The target is an XRE family transcriptional regulator from Burkholderia, or possibly one domain of it. Its site lies mostly on β-strands and mixes aromatic and aliphatic side chains with charged ones.

Target sequence: MTAAASGAAVPAQPASVVVAAGQSMVELKVKQDCWFSVRDKNGKELFSALVRAGETKQVAGDGPFKVTIGNKAGMDAVAFDGKPVDPAKYSAARGNVARFTLP

The starting binder, a nanobody of 121 residues: QVQLQESGGGLVQPGGSLRLSCAASGFTFSKAVMSWVRQAPGEGREWVSTISDREDPTYYADSVEGRFTIARDNVKNTLYLLMDSLKSDDTAVYYCARQRRTRGYYGYDYWGQGTQVTVSS

In silico complex, binder last:
């Protein structure tokens, strides 16, 4: 039988990004290490880093976003404001890098 | 403790080449994800290139892919950026930066002082 935990701790909610009114969010889930870069409508870099296999990263800001994903083959899922991104946005990208705008 | 020092910048004509170096100390360089980031006059910082700590995959911004090569020497603890076919749009201060090492935490935790690259036509 299962061991009982002392006093139930509410499971930690997934790390989440606060989305202010009027802002949007892009989310990337990866099955392999992927480079992920997001710029806002003004060209300000909101995020750039190597996202490790199995992790999910959310980035909030003022859309439209310019997105770069290096190691495109390592992507598991990408979503904009909670909705899956149409693969046509990135499936025709040259090489193993996806570059596209959102929305 | 952590130190990153860029060098190799200078004045070059369009179509020319430069090799930037970044000497790293105070950490295990071979286990770090390292990037080049540039800042042109009056603009925000723009990611240029990244080299992974795992089997050294490389990633490039669209504006430099095919022209720039990032490399590392884990014996000399030195990061390189080989820049070919330079254009006036490449004029900027180039920074060496280390990605934050804690999983689940992103961004750069250390930056160099920068080296100026000027491409004048």
């Amino acid at each position: 039988m299962t061991a009982a935990a002392s006093g139930a701790a509410v499971p930690a909610q997934p790390a989440s990004v606060v989305v202010a009114a009027g802002q949007s969010m892009v989310e990337l889930k990866v099955k392999q290490d992927c480079w992920f870069s997001v710029r806002d409508k003004n060209g300000k870099e909101l995020f750039s880093a190597l996202v490790r296999a199995g992790e999910t990263k959310q980035v909030a800001g003022d859309g439209p976003f310019k997105v770069t994903i290096g190691n495109k083959a390592g992507m598991d899922a990408v979503a904009f404001d909670g909705k899956p991104v149409d693969p046509a946005k990135y499936s025709a990208a040259r090489g193993n890098v996806a570059r596209f705008t959102l929305p | 403790q952590v130190q990153l020092q860029e060098s190799g910048g200078g004045l070059v004509q369009p179509g020319g080449s430069l090799r930037l170096s970044c000497a790293a100390s105070g950490f295990t360089f071979s286990k770090a994800v390292m990037s080049w980031v540039r800042q042109a006059p009056g603009e925000g910082r723009e990611w240029v290139s990244t080299i992974s700590d795992r089997e050294d995959p490389t990633y490039y911004a669209d504006s430099v892919e095919g022209r720039f090569t990032i490399a590392r020497d884990n014996v000399k603890n030195t990061l390189y950026l080989l820049m070919d076919s330079l254009k006036s749009d490449d004029t900027a201060v180039y920074y060496c930066a280390r990605q934050r090492r804690t999983r689940g935490y992103y961004g750069y935790d250390y930056w160099g002082q920068g080296t100026q690259v000027t491409v004048s036509s």

Numbering runs sequentially along each chain, not by an antibody scheme. The target offers Trp35, Phe47, Ala49 and Leu50 for packing, along with acidic Asp33, Glu45 and Glu55 and basic Arg52 and Arg99. Each step makes substitutions in the parent, the best binder so far. All structures, and all judgements of binding gained, lost or kept, are computed rather than measured.

## Step 1

Should p.Arg54Lys with p.Tyr59Met and p.Gly104Tyr be considered a gain-of-binding variant? No, predicted binding falls steeply, and no reliable complex emerges. In the parent, Tyr59 rests against target Trp35, Leu50, Gly70 and Asn71, while Arg54 pairs with target Asp33. Lysine keeps the charge, but methionine may replace the ring poorly, and tyrosine at 104 may lack room.

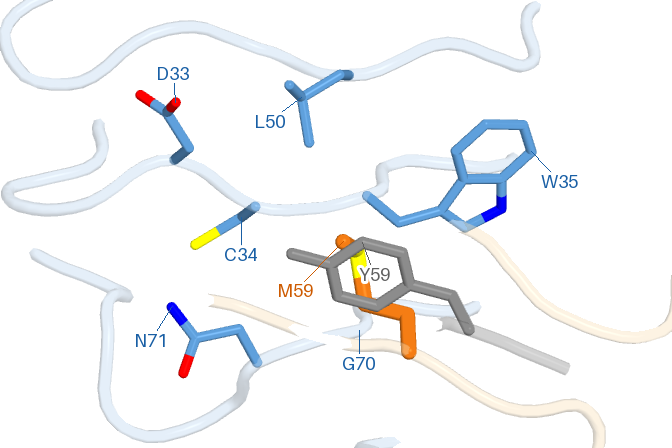
The p.Tyr59Met substitution, old side chain gray and new orange, with target residues including Trp35 and Leu50 in blue. Throughout, dashed lines are the polar contacts of just the one model drawn; a bond that most other predictions lack is treated as absent in the text.

## Step 2

Is binding lost with p.Arg54Ser, p.Arg103Asn and p.Tyr108Phe? Yes, it is predicted to decline sharply, leaving the binder's placement uncertain. The substitutions remove the charges that pair with target Asp33 and Glu55, and the hydroxyl available to target Ser48. Their combined loss may be responsible.

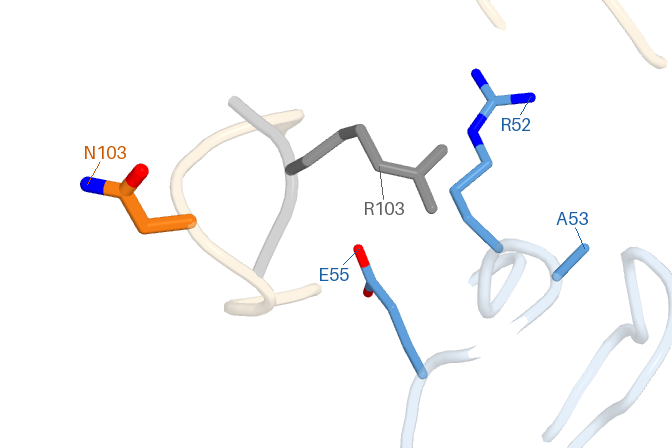
The p.Arg103Asn substitution, overlaid on the parent's pose beside target Arg52, Ala53 and Glu55.

## Step 3

How do p.Glu55Lys, p.Arg101Glu and p.Arg103Ala look for binding? Unremarkable, with predicted binding about unchanged, so the parent stays. Ala103 gives up arginine's contacts with target Arg52, Ala53 and Glu55, and binder Tyr108 loses its hydrogen bond to target Ser48. Glu101 may compensate through a new salt bridge to target Arg52. Binder position 55 makes no lasting contact either way.

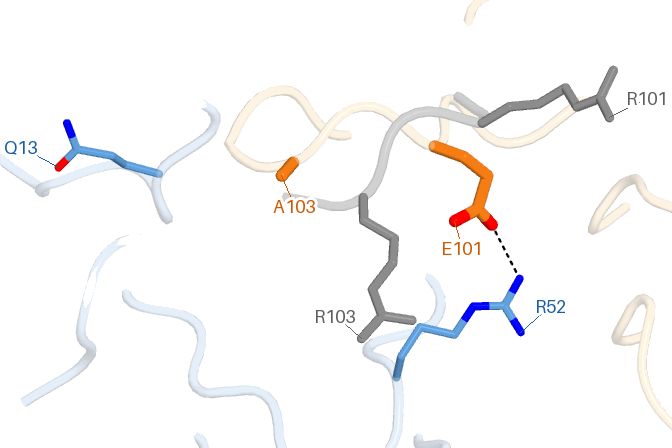
The p.Arg103Ala and p.Arg101Glu substitutions near target Gln13 and Arg52, with the parent overlaid on the new pose.

## Step 4

Does the variant with p.Gln99Ile and p.Arg103Pro outperform the parent? No, it is predicted to underperform badly, with no dependable pose. The parent's Gln99 lies against target Ala49 and Leu50 and hydrogen-bonds to the latter's backbone. Isoleucine's side chain cannot make that bond, and proline may distort CDR3.

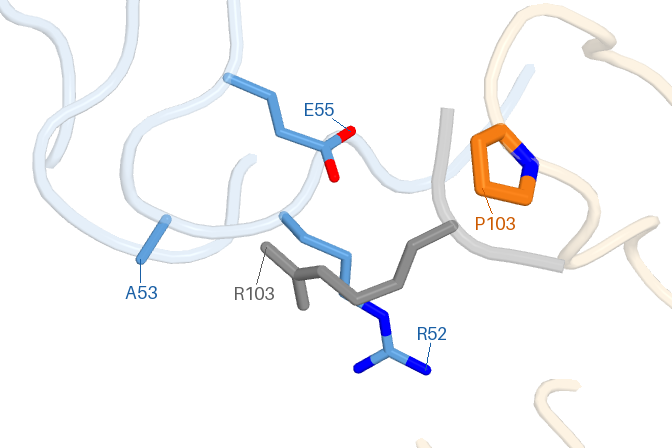
The p.Arg103Pro substitution on the parent's pose, with target Arg52, Ala53 and Glu55.

## Step 5

What verdict would you give p.Tyr59Gly, p.Tyr106Glu and p.Tyr108Ile? Unfavourable; predicted binding goes down, and the docking is uncertain. The parent's Tyr59 covers target Trp35 and Leu50, and its Tyr106 covers target Phe47, Ala49 and Val51. Glycine and glutamate probably serve these nonpolar surfaces poorly.

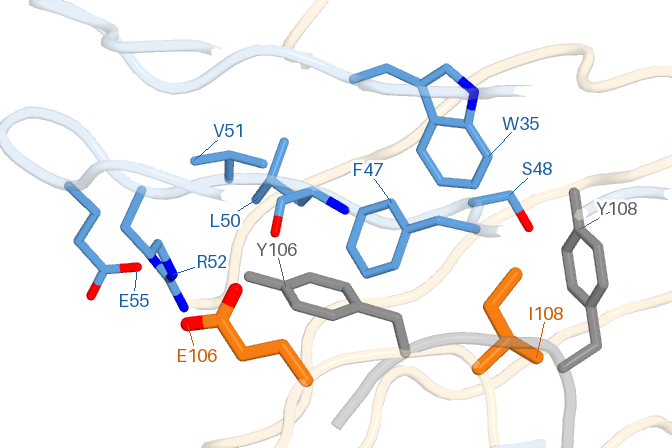
The p.Tyr106Glu and p.Tyr108Ile substitutions, with target Phe47, Ser48 and Glu55.

## Step 6

Does the variant with p.Val33Ala, p.Gly104Arg and p.Gly107Lys bind less well than the parent? Yes, far less well in the prediction, which yields no trustworthy complex. Alanine shortens a side chain that meets target Leu50. Both glycines skim the target, so long, charged replacements may crowd the interface or reshape CDR3.

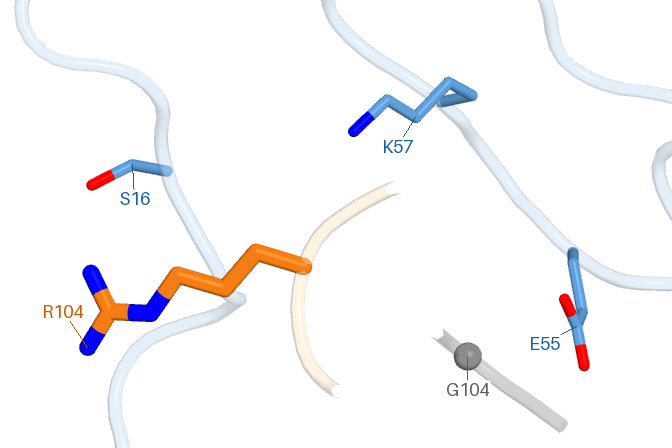
The p.Gly104Arg substitution on the parent's pose, near target Ser16, Glu55 and Lys57.

## Step 7

Should p.Asp53Lys with p.Tyr106Asp count as a gain of binding? No, the predicted loss is large, and the pose is unresolved. Judging from the parent, both substitutions could bring like charges together: lysine replaces the partner of target Arg52, and aspartate replaces a tyrosine hydrogen-bonded to target Glu55.

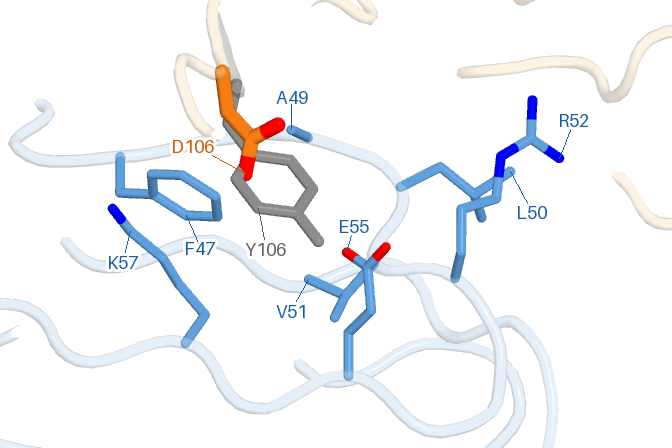
The p.Tyr106Asp substitution on the parent's pose, with target Phe47, Val51 and Glu55.

## Step 8

Is binding lost with p.Ser30Tyr, p.Asp53Ser and p.Arg103Gly? Yes, computed binding drops greatly, without a convincing pose. Binder Ser30 has no stable contact to lose, but Asp53 and Arg103 form salt bridges with target Arg52 and Glu55, respectively. Removing both may cost too much.

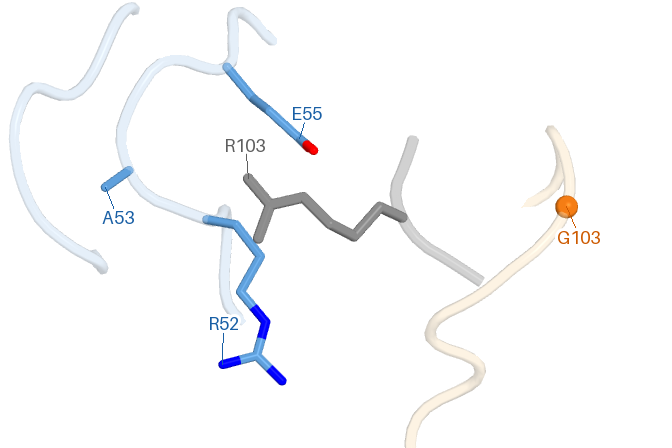
The p.Arg103Gly substitution on the parent's pose, beside target Arg52, Ala53 and Glu55.

## Step 9

How do p.Ser35Leu and p.Arg101Glu look for binding? Promising: predicted binding improves, and this variant becomes the parent. Leu35 packs against target Trp35, which serine only grazes. Glu101 lies against target Arg52 and forms a salt bridge, whereas arginine has no steady partner. Added nonpolar contact and complementary charge may both help. The pose shifts too: binder Tyr106 and Tyr108 gain hydrogen bonds to the target backbone at Arg52 and Ser48, and Tyr106 leaves target Lys57.

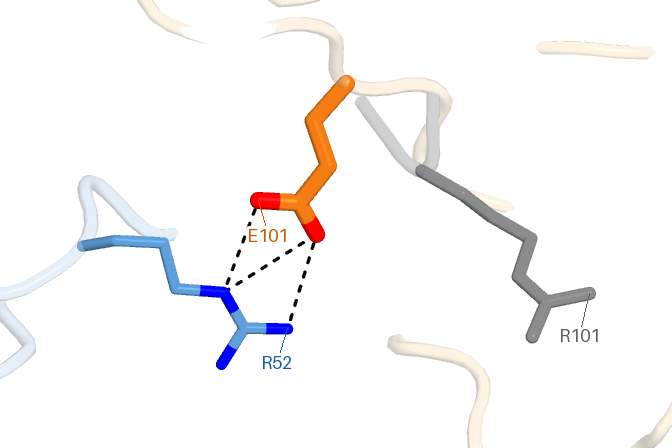
The p.Arg101Glu substitution beside target Arg52, with the previous binder overlaid on the new pose.

## Step 10

Does the variant with p.Val33Asp, p.Glu101Gln and p.Arg103Tyr outperform this parent? No, it is predicted to fall far short and cannot be placed reliably. Aspartate puts charge where valine meets target Leu50, and glutamine cannot keep the salt bridge to target Arg52. Either could hurt, while binder Arg103 has little contact left to lose.

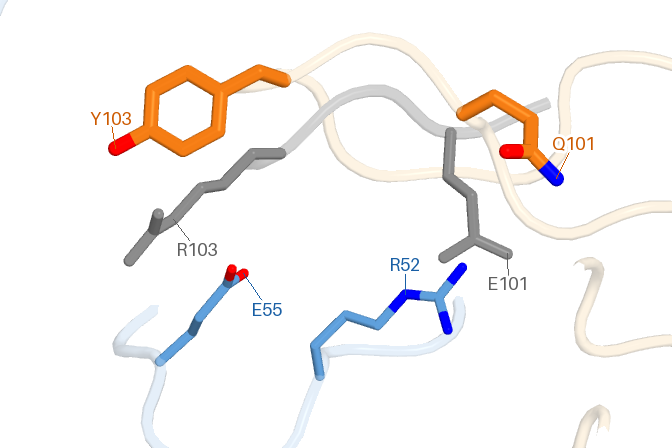
The p.Arg103Tyr and p.Glu101Gln substitutions, with target Arg52 and Glu55.

## Step 11

What verdict would you give p.Tyr105Asp, p.Tyr106Arg and p.Tyr110Phe? Unfavourable; computed binding goes far down, with no settled pose. In the parent, Tyr105 touches target Val10, Tyr106 lies on target Phe47, Ala49 and Val51, and Tyr110 has no regular partner. These contacts cannot tell us which substitution matters.

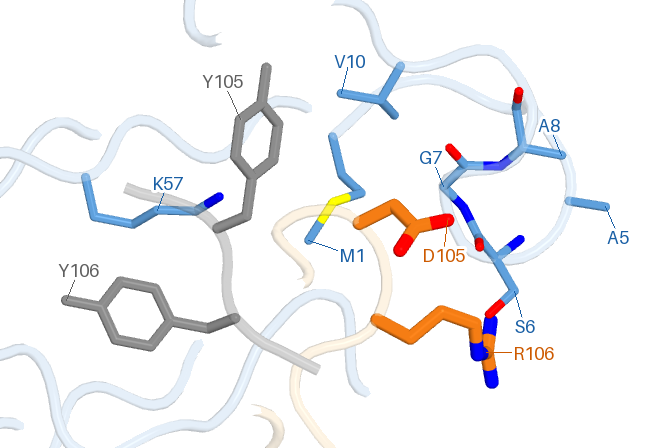
The p.Tyr106Arg and p.Tyr105Asp substitutions on the parent's pose, with target residues including Val10 and Lys57.

## Step 12

Does the variant with p.Asp56Gly, p.Tyr105Asp and p.Tyr106Arg bind less well than the parent? No, it is predicted to bind far better, and all three substitutions carry forward. Arg106 still lies against target Phe47 and forms a salt bridge with target Glu55, despite the nearby positive charge of target Arg52. Asp105 lets go of target Val10. As the pose shifts, binder Trp47 and Tyr108 gain hydrogen bonds with target Glu45, and Tyr108 loses those with target Ser48.

Only binder positions 56 and 110 distinguish this variant from that of step 11. Neither steadily touches the target, so the contacts leave the contrast unexplained.

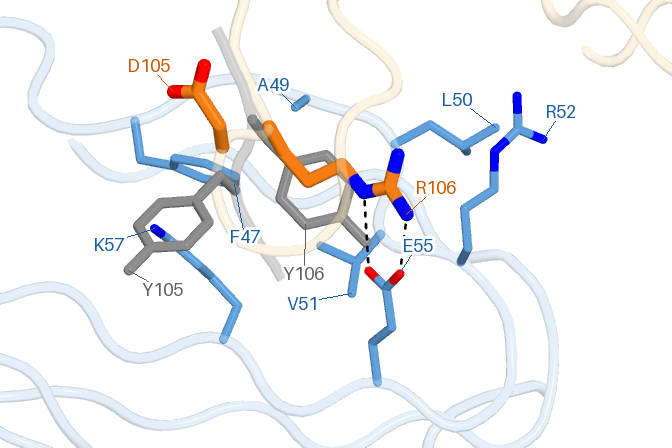
The p.Tyr106Arg and p.Tyr105Asp substitutions, with target Phe47, Arg52 and Glu55.

## Step 13

Should p.Arg54Tyr with p.Tyr108Gln be considered a gain-of-binding variant? No, it loses heavily in predicted binding. The pose moves, and neither new residue holds on to the target. The salt bridge to target Asp33 disappears along with the tyrosine's contacts at target Glu45 and Ser48, and either loss may matter.

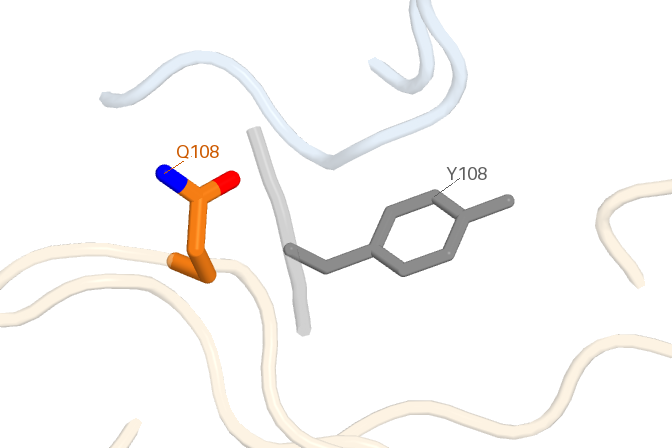
The p.Tyr108Gln substitution, with the parent overlaid on the new pose and no target residue close enough to draw.

## Step 14

Is binding lost with p.Tyr59Thr and p.Gln99Ile? Yes, modelled binding declines severely, and no credible complex results. Threonine is probably too small to span target Trp35, Leu50 and Gly70 as tyrosine does, and isoleucine lacks the amide that bonds to the backbone of target Leu50.

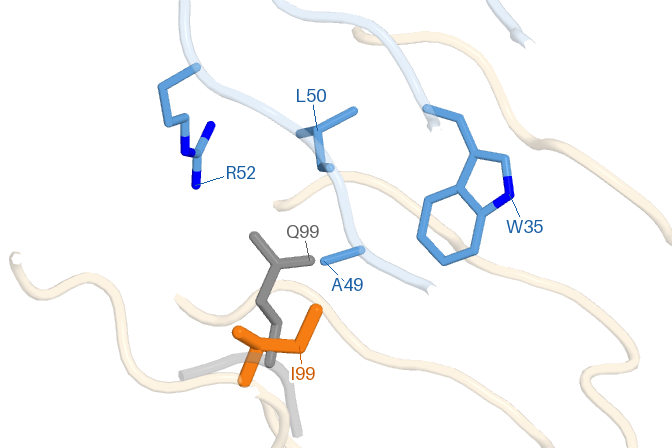
The p.Gln99Ile substitution on the parent's pose, with target Trp35, Ala49 and Leu50.

## Step 15

How do p.Gly56Asp, p.Glu101Arg and p.Arg106Tyr look for binding? Poor; predicted binding deteriorates greatly. Tyr106 regains its broader packing, but the salt bridges from positions 101 and 106 vanish, and Arg101 may repel nearby target Arg52. In the shifted pose, binder Trp47 also loses contacts with target Ser37, Glu45 and Ser48.

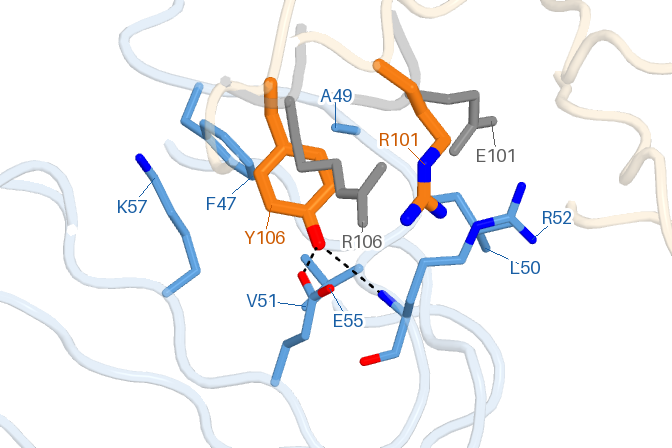
The p.Arg106Tyr and p.Glu101Arg substitutions, with target Phe47, Arg52 and Glu55.

## Step 16

Does the variant with p.Leu35Ser, p.Arg103Ser and p.Arg106Tyr outperform the parent? No, it is expected to underperform by a wide margin. Ser35 scarcely reaches target Trp35, and binder Tyr108 leaves target Glu45. Ser103 and Tyr106 hydrogen-bond to target Glu55, apparently too little to offset those losses and the missing salt bridge.

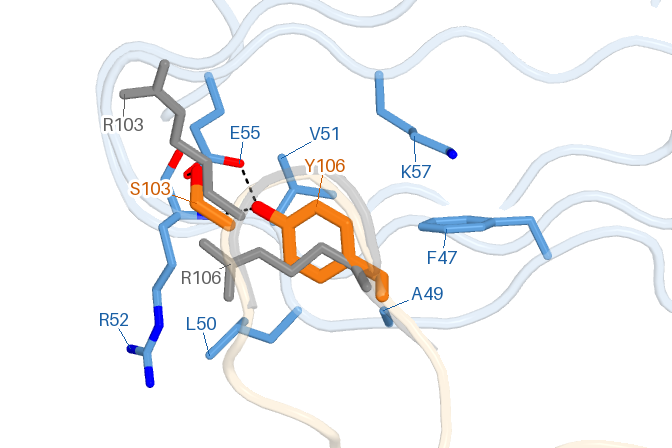
The p.Arg106Tyr and p.Arg103Ser substitutions, with target Phe47, Val51 and Glu55.

## Step 17

What verdict would you give p.Asp53Ser, p.Glu55Lys and p.Arg106Tyr? Unfavourable; predicted binding plunges. Tyr106 packs widely and Lys55 stays unengaged, while binder positions 53, 54 and 106 lose their salt bridges to target Arg52, Asp33 and Glu55, respectively. Extra packing seems unable to replace those pairings.

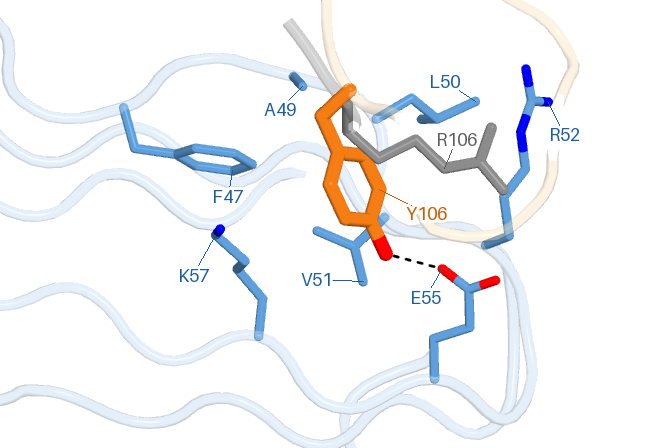
The p.Arg106Tyr substitution, with target Phe47, Ala49, Glu55 and Lys57.

## Step 18

Does the variant with p.Glu55Lys, p.Gln99Glu and p.Arg106Tyr bind less well than the parent? Yes, much less well by prediction, and its pose is doubtful. Glutamate may bury a charge against target Ala49 and Leu50, and tyrosine cannot keep arginine's salt bridge to target Glu55.

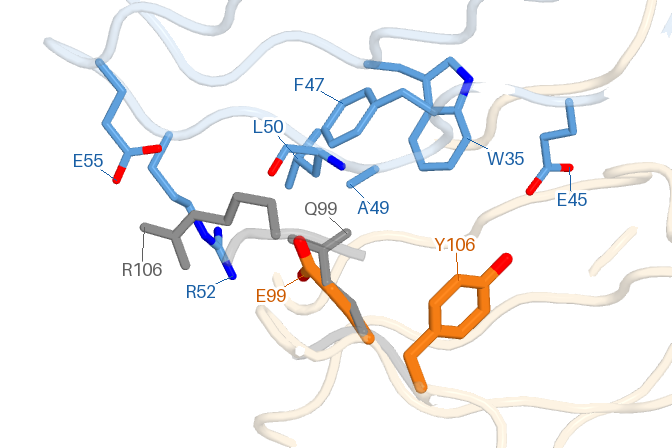
The p.Arg106Tyr and p.Gln99Glu substitutions on the parent's pose, with target Phe47, Leu50 and Glu55.

## Step 19

Should p.Leu35Ile with p.Arg106Phe count as a gain of binding? No, the computed loss is large. The new residues still meet target Trp35 and Phe47, but phenylalanine offers target Glu55 no charge. The pose shifts, adding some packing elsewhere while binder Trp47 loses contacts with target Ser37, Glu45 and Ser48. The missing charge is a plausible cause, though isoleucine's branching may contribute.

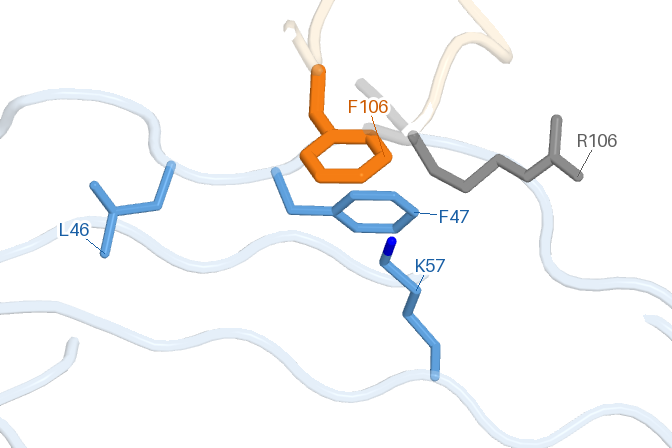
The p.Arg106Phe substitution near target Leu46, Phe47 and Lys57, with the parent overlaid on the new pose.

## What does this target want?

The best design comes from step 12 and carries p.Ser35Leu, p.Asp56Gly, p.Arg101Glu, p.Tyr105Asp and p.Tyr106Arg. It is predicted to bind far better than the start, with a confidently modelled interface.

Its sequence: QVQLQESGGGLVQPGGSLRLSCAASGFTFSKAVMLWVRQAPGEGREWVSTISDREGPTYYADSVEGRFTIARDNVKNTLYLLMDSLKSDDTAVYYCARQRETRGDRGYDYWGQGTQVTVSS

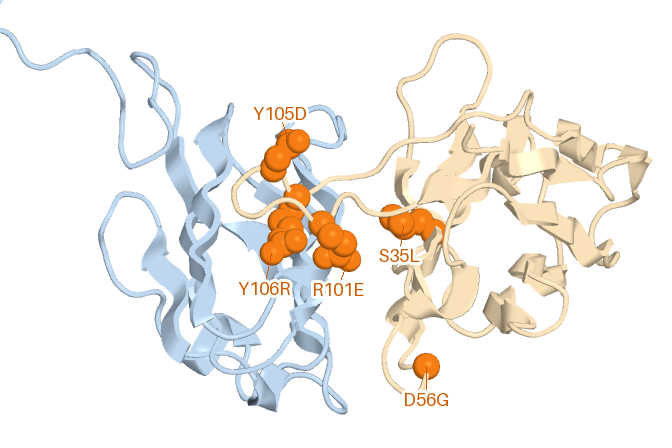
The whole final complex, target pale blue and binder pale orange, with side chains that differ from the start as orange spheres.

The predictions favour covering target Trp35 with largely nonpolar side chains, here binder Leu35, Trp47, Thr50 and Tyr59. Beside them, they favour residues that both pack and hydrogen-bond: a neutral glutamine at 99 for target Leu50, and a tyrosine at 108 for target Glu45.

Around that core, they favour complementary charges. Binder Asp53 and Glu101 pair with target Arg52, binder Arg54 with target Asp33, and binder Arg106 with target Glu55. Binder Asp62 and Glu65 pair with target Arg99, though neither is varied.

The predictions argue against shrinking binder Tyr59, placing acids against target Leu50, or trading the final design's Arg106 for an aromatic residue. Because every step combines substitutions, these preferences are inferences, and a side chain that suits one sequence may fare poorly in a close relative.